# Side-chain substitutions in an antibody Fv against a globin

The target was a protein annotated as a globin, possibly a single domain of it. The site spanned strands and loops, mixing acidic side chains with hydrophobic ones.

Target sequence: MTGTSKPEIPVLIYRYQGPRRNIGYTLSPFYLKEQPDVSMDDMLFIYAVDFDYIQPFLEKHYPLIDALTGESMEKFDPCWDNPLMKEAWLMILEDLEQHPVEELELRSFIERFTFWIRKHVHQADGIEVSGNL

Starting Fv: VH: QITLKESGPTLVKPTQTLTLTCTFSGFSLRSSVGGVSWIRQPPGKALEWLALIRYRDKNNNNPSLKSRLTVTKDTSKNQVVLTMTNMDPVDTATYYCARTKREIRLDYWGQGTLVTVSS VL: DIQMTQSPSSLSTSVGDRVTITCRASQGISRFLAWYQQKPGKAPKLLIYEASTLQSGVASRFSGSGSGTDFTFTISSLQPEDVATYFCQQFVYGIFTFGQGTKLEIK

Co-folded model of the target and the binder:
Amino acid sequence: MTGTSKPEIPVLIYRYQGPRRNIGYTLSPFYLKEQPDVSMDDMLFIYAVDFDYIQPFLEKHYPLIDALTGESMEKFDPCWDNPLMKEAWLMILEDLEQHPVEELELRSFIERFTFWIRKHVHQADGIEVSGNL
Amino acid sequence: QITLKESGPTLVKPTQTLTLTCTFSGFSLRSSVGGVSWIRQPPGKALEWLALIRYRDKNNNNPSLKSRLTVTKDTSKNQVVLTMTNMDPVDTATYYCARTKREIRLDYWGQGTLVTVSS
Amino acid sequence: DIQMTQSPSSLSTSVGDRVTITCRASQGISRFLAWYQQKPGKAPKLLIYEASTLQSGVASRFSGSGSGTDFTFTISSLQPEDVATYFCQQFVYGIFTFGQGTKLEIK
Repeated sequence: MTGTSKPEIPVLIYRYQGPRRNIGYTLSPFYLKEQPDVSMDDMLFIYAVDFDYIQPFLEKHYPLIDALTGESMEKFDPCWDNPLMKEAWLMILEDLEQHPVEELELRSFIERFTFWIRKHVHQADGIEVSGNL
Repeated sequence: QITLKESGPTLVKPTQTLTLTCTFSGFSLRSSVGGVSWIRQPPGKALEWLALIRYRDKNNNNPSLKSRLTVTKDTSKNQVVLTMTNMDPVDTATYYCARTKREIRLDYWGQGTLVTVSS
Repeated sequence: DIQMTQSPSSLSTSVGDRVTITCRASQGISRFLAWYQQKPGKAPKLLIYEASTLQSGVASRFSGSGSGTDFTFTISSLQPEDVATYFCQQFVYGIFTFGQGTKLEIK
């Protein structure tokens, strides 16, 4: 149990068994025009080993084009920000539903992941996946 | 054309607070594509990364200096400000700001400013 | 903390020679390593990122290779303007770390 009294980003776990640390991917809604303060309760943290199943579904949507500058982002970057637009997420959710999983723990993880995405993508322009390797 | 320039005092007394401004052009911190890092180099020594600031409040500070460093931005002015407290003569260095982007590159650097800490 | 061990610390060789500089990371960093050139009194200049990708505008005699913990930087045919100090750089757990540098001189 942590000794902190501060708010923390919720963690979604499938198989990670290591010590508690902040190395992995943080998901956060983002907005193209005005960026509001995003509460930690509206973010999600996933350890890298647990994101392995999800990552290929995101990779199908590269290159990403930065909506503000037009700059191309050719591939998923585990050390940087990966801003996927709402439309891409909706296709990712459909794609995940078209590839059902029989293993109960992974299925539960995917169901919780997709629920979180649907909840937060609705009011946003997209969801950004930020890696810190 | 992307450019960055450091400005601020060149002489600081021990215990004082250093404030440096990086003014840049040709890119923006309104996008997740890029960021700005502060790096220093003591005379004749290796580069030491100090901090990174990005579009959102995703700031990374060198953990050995984290209690002394604050980095803020003014996106409308294309400026990033480094504040470093309790300066000591060992902090004498050339201070650079550099554009930081995907694939972990520091691809454009300012010319640097030498900051001397002495009585 | 990831440690970067760069070797050699200095090197003196002749115009036209092949130059090899290495960096070793204390733990795996995949391909997330960059190489920089720094001339006296100047800011560093990015040459190579992601271990082997040449930055735009950089001469093709510069190259890089490696993955994991061991990385190599090569100048295929040394030119007089290549006299400089060369640094590797990595980024792990949100921390940039630079190698100590290799000073390259011409005999």

All structures and binding outcomes here came from computational prediction, and none was measured experimentally. Numbering runs sequentially along each chain rather than following an antibody scheme.

## Heavy-chain CDR-H3 and CDR-H2

In round 1, heavy-chain R102→N scored below the starting design. The arginine had rested against target M73 and W80 while hydrogen bonding to N82 and the backbone of K75 and D81. Asparagine kept the packing but none of those bonds, probably for lack of reach.

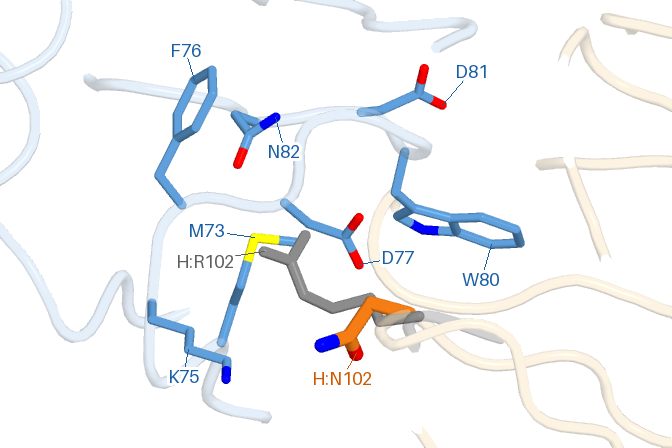
Heavy-chain R102→N near target M73, W80 and N82, with the old side chain gray, the new one orange and target residues blue. Each close-up shows one of several predicted models, with close polar atoms joined by dashes; the text goes by what most predictions agree on, which may be fewer bonds.

Round 2, heavy-chain Y55→L/R56→V, brought a predicted loss. The tyrosine had only grazed target Y31 and Q35, and leucine found no lasting partner. Valine gave up the arginine's salt bridge to target E128 for a faint contact with Q35. The missing bridge was a plausible cause, though the substitutions were not separated.

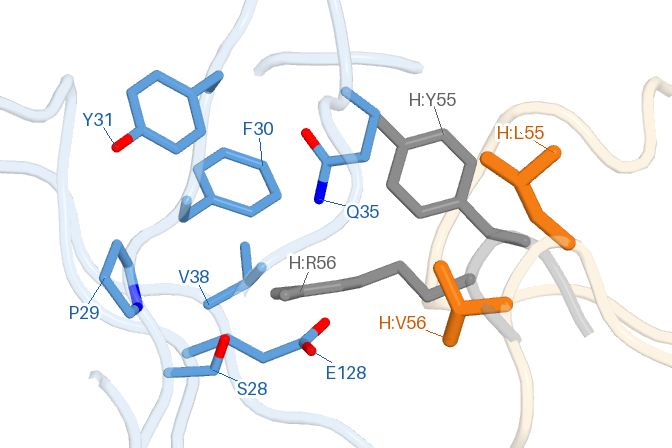
Heavy-chain Y55→L/R56→V near target Y31, Q35 and E128.

Heavy-chain R102→L, in round 3, was computed to be strongly unfavorable. Leucine still lay against target M73 and W80, but its side chain could not hydrogen bond. Heavy-chain V33 also lost its backbone bond to W80, and heavy-chain L52 its packing there, which may explain why leucine fared so poorly.

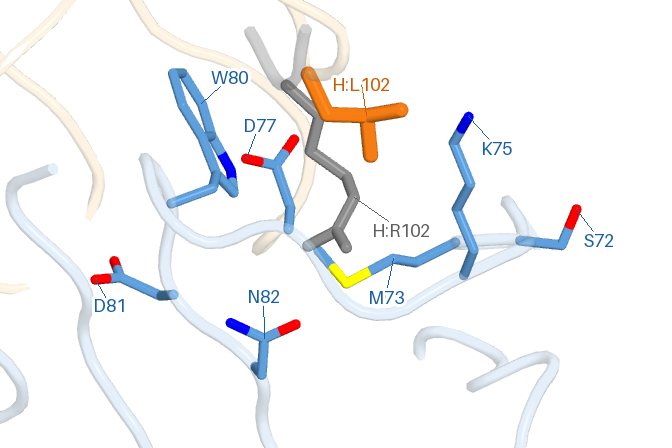
Heavy-chain R102→L among target M73, W80 and D81.

Round 4 made heavy-chain R56→I alone, and it scored below the start. Isoleucine merely brushed target S28 and E128, so the salt bridge to E128 apparently went without any useful packing in exchange.

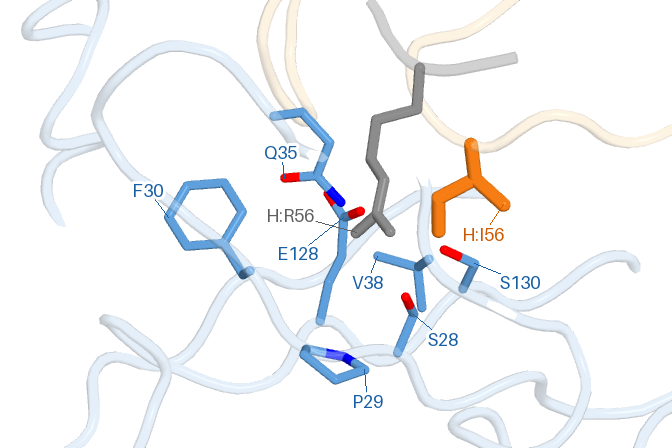
Heavy-chain R56→I beside target S28 and E128.

Heavy-chain R102→S was a predicted loss in round 5. Serine retained only the contact with target W80, losing M73 and the hydrogen bonds. All three replacements had kept W80, suggesting that arginine's advantage lay in its polar tip.

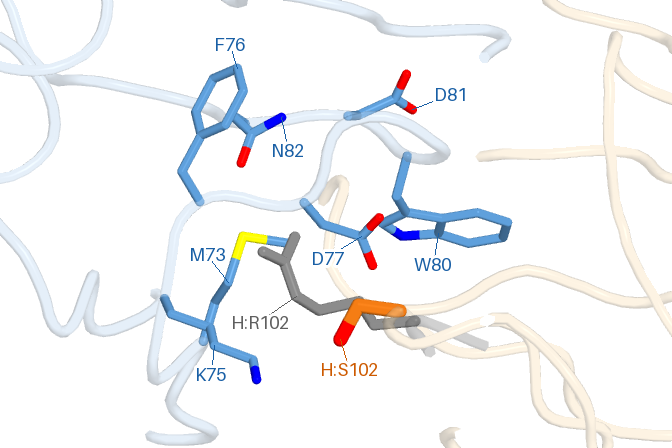
Heavy-chain R102→S near target M73, W80 and N82.

In round 6, heavy-chain R56→F was computed to be favorable and became the running best. The salt bridge to target E128 disappeared, but the ring settled against target F30, Q35 and L68. Heavy-chain R30 also gained a hydrogen bond to the target's L32 backbone, and heavy-chain S32 gained bonds to target D66. A large, flat side chain seemed able to cover a patch that valine and isoleucine could not.

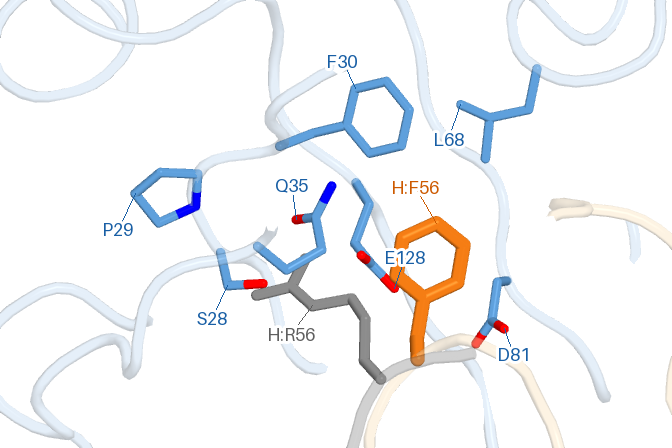
Heavy-chain R56→F with target F30, Q35, L68 and E128.

## The light chain and the charged contacts

Round 7, light-chain F32→L/Y93→F, scored level with the running best and was not kept. Leucine reduced the packing against target P78 and C79 to a glancing contact with C79. The new phenylalanine preserved the tyrosine's contacts with target I23 and L133, including the backbone bond to L133. Neither the first ring nor the tyrosine hydroxyl looked essential.

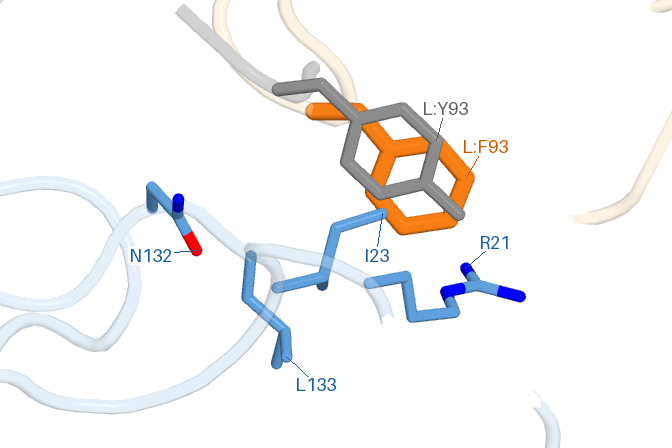
Light-chain Y93→F beside target I23 and L133.

Round 8 paired heavy-chain R54→Y with light-chain E50→R, for a large predicted loss. The original arginine had lain against target W80 and formed a salt bridge with D81, while the glutamate had paired with target K75. The variant could not be placed reliably, so its contacts were unknown. Removing two complementary charges and putting arginine near a lysine could have contributed, but neither substitution could be blamed individually.

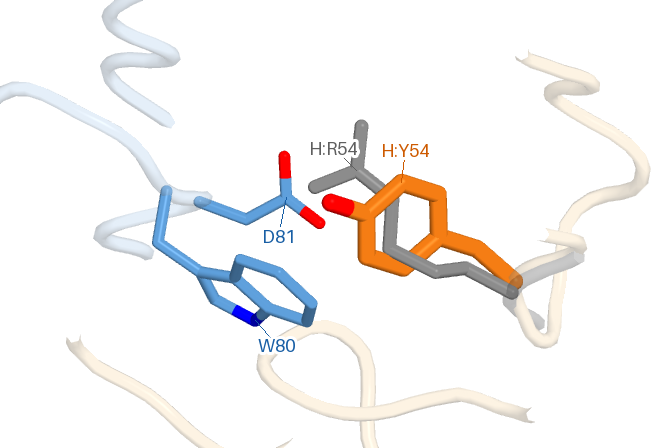
Heavy-chain R54→Y, laid onto the earlier design's pose, with target W80 and D81.

Heavy-chain R99→Q/K101→E scored far below the running best in round 9. Both original residues had made only marginal contact with target E71, the lysine also with W80, and the variant had no dependable binding pose. Such faint contacts explained little, although making the loop more negative beside an acidic surface may have caused repulsion.

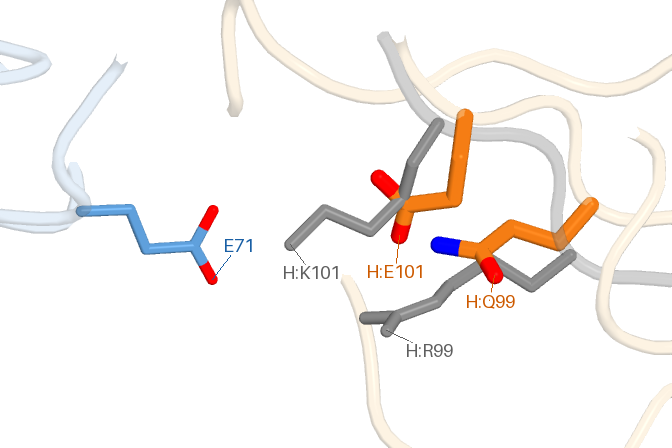
Heavy-chain R99→Q/K101→E near target E71.

## The patches around target F30 and C79

In round 10, heavy-chain F56→L was computed to be unfavorable. Where phenylalanine had covered target F30, Q35 and L68, leucine only skimmed Q35 and E128. Hydrophobicity alone appeared insufficient without the ring's size and shape.

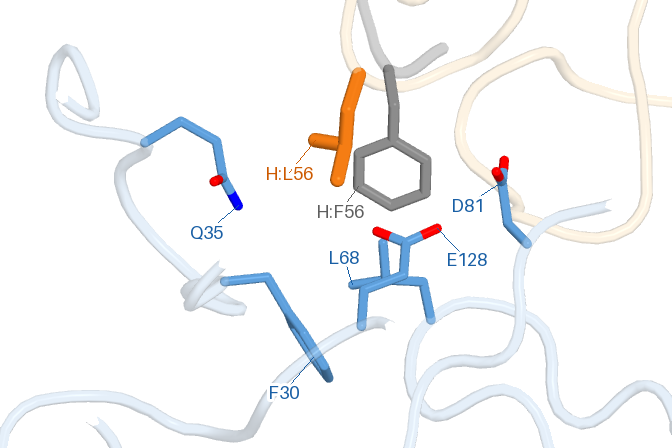
Heavy-chain F56→L with target F30, Q35 and L68.

Light-chain F91→Q left the prediction essentially unchanged in round 11, and the running best stood. Phenylalanine had leaned on target C79 and W80, whereas glutamine scarcely reached C79. As in round 7, a light-chain ring could touch the target while apparently contributing little.

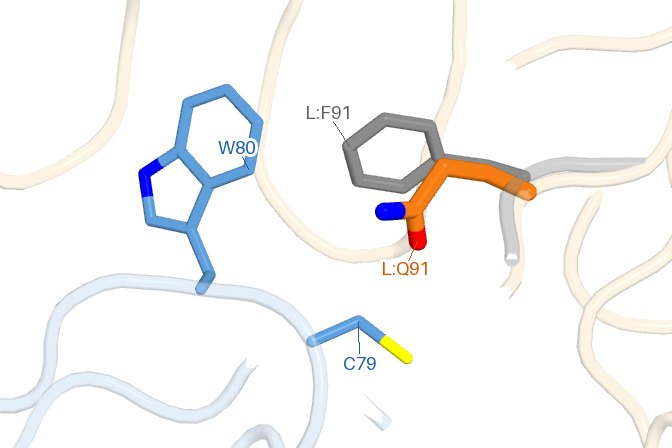
Light-chain F91→Q next to target C79 and W80.

## Heavy-chain contacts around target E71 and E128

Round 12, heavy-chain F56→R/K101→Y, produced a predicted gain and became the running best. The restored arginine recovered its salt bridge to target E128 and also lay against F30. Tyrosine replaced the lysine's marginal contacts with both packing and a hydrogen bond to target E71. Because position 56 had reverted, this design differed from the start only by the tyrosine. It also scored above the start, which isolated a benefit from that substitution.

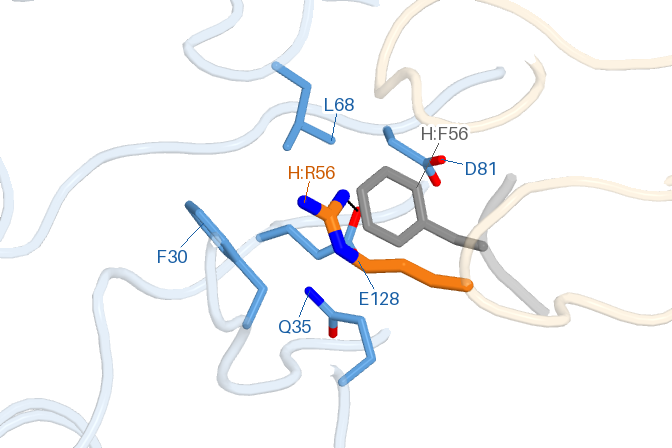
Heavy-chain F56→R near target F30 and E128.

A large predicted loss followed heavy-chain V33→A/R56→L in round 13. Valine had packed against target E71 and M73 and made a backbone hydrogen bond to W80, while alanine only grazed D66. Leucine surrendered the arginine's hold on target F30 and E128, leaving faint contacts with S28 and E128. Either change could have contributed.

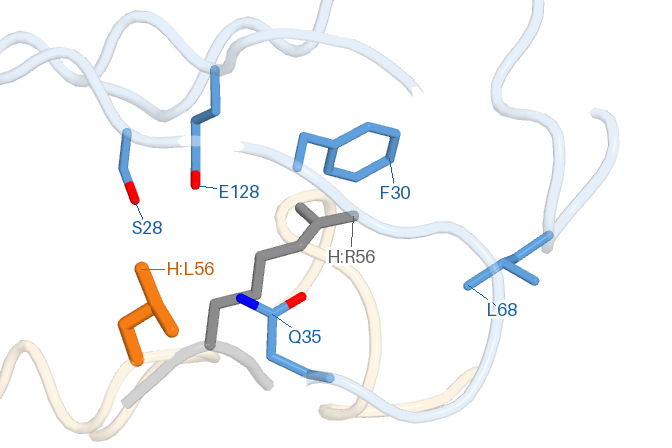
Heavy-chain R56→L with target S28, F30 and E128.

In round 14, heavy-chain V33→A alone scored far below the running best. Alanine again lost the valine's packing and backbone bond, hardly reaching target D66 and W80. Heavy-chain R30 let go of target L32 and L68, and heavy-chain S32 lost its backbone bond to target D66. Valine's branched side chain therefore seemed to seat much of CDR-H1, and trimming it was enough for a large predicted loss.

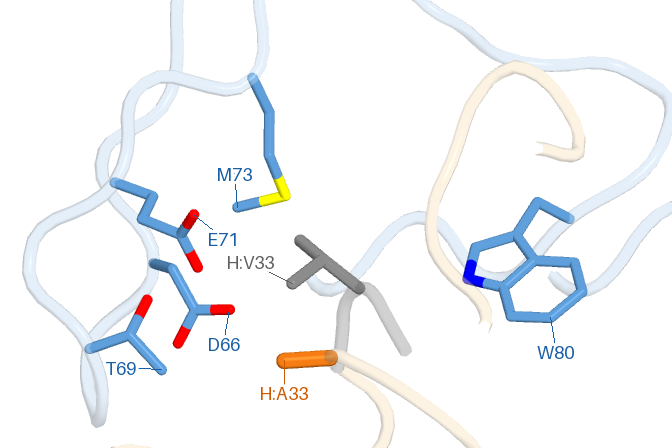
Heavy-chain V33→A among target D66, E71, M73 and W80.

## The whole interface

The best design overall came from round 12 and carried one net substitution, heavy-chain K101→Y.

Its sequence: VH: QITLKESGPTLVKPTQTLTLTCTFSGFSLRSSVGGVSWIRQPPGKALEWLALIRYRDKNNNNPSLKSRLTVTKDTSKNQVVLTMTNMDPVDTATYYCARTYREIRLDYWGQGTLVTVSS VL: DIQMTQSPSSLSTSVGDRVTITCRASQGISRFLAWYQQKPGKAPKLLIYEASTLQSGVASRFSGSGSGTDFTFTISSLQPEDVATYFCQQFVYGIFTFGQGTKLEIK

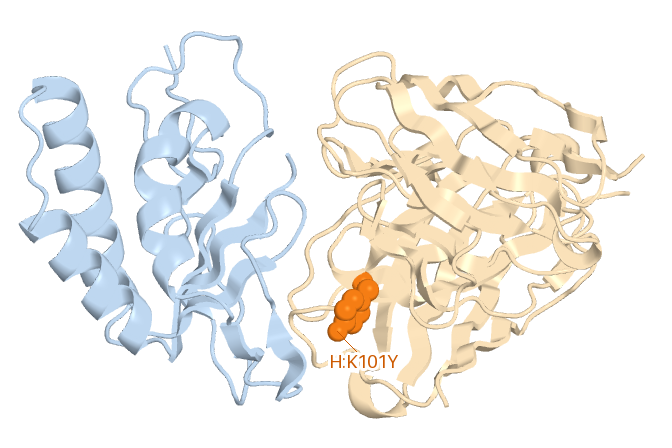
The final complex, with the target pale blue, the binder pale orange and the heavy-chain K101→Y side chain as orange spheres.

The predictions favored an interface led by the heavy chain and centered on target W80. Heavy-chain R102 supplied a long side chain with several hydrogen bond donors, heavy-chain V33 supplied compact hydrophobic bulk, and heavy-chain Y101 offered target E71 a ring and a hydroxyl. Heavy-chain position 56 suited either arginine, reaching target E128, or phenylalanine, covering target F30 and L68. That phenylalanine was never tried alongside the new tyrosine.

The light-chain aromatics tolerated the replacements tested. The predictions argued against shortening heavy-chain R102 or V33, or placing aliphatic residues at heavy-chain 56. On the weaker evidence of paired substitutions, they also favored keeping the salt bridges of heavy-chain R54 and light-chain E50, and avoiding extra negative charge near target E71.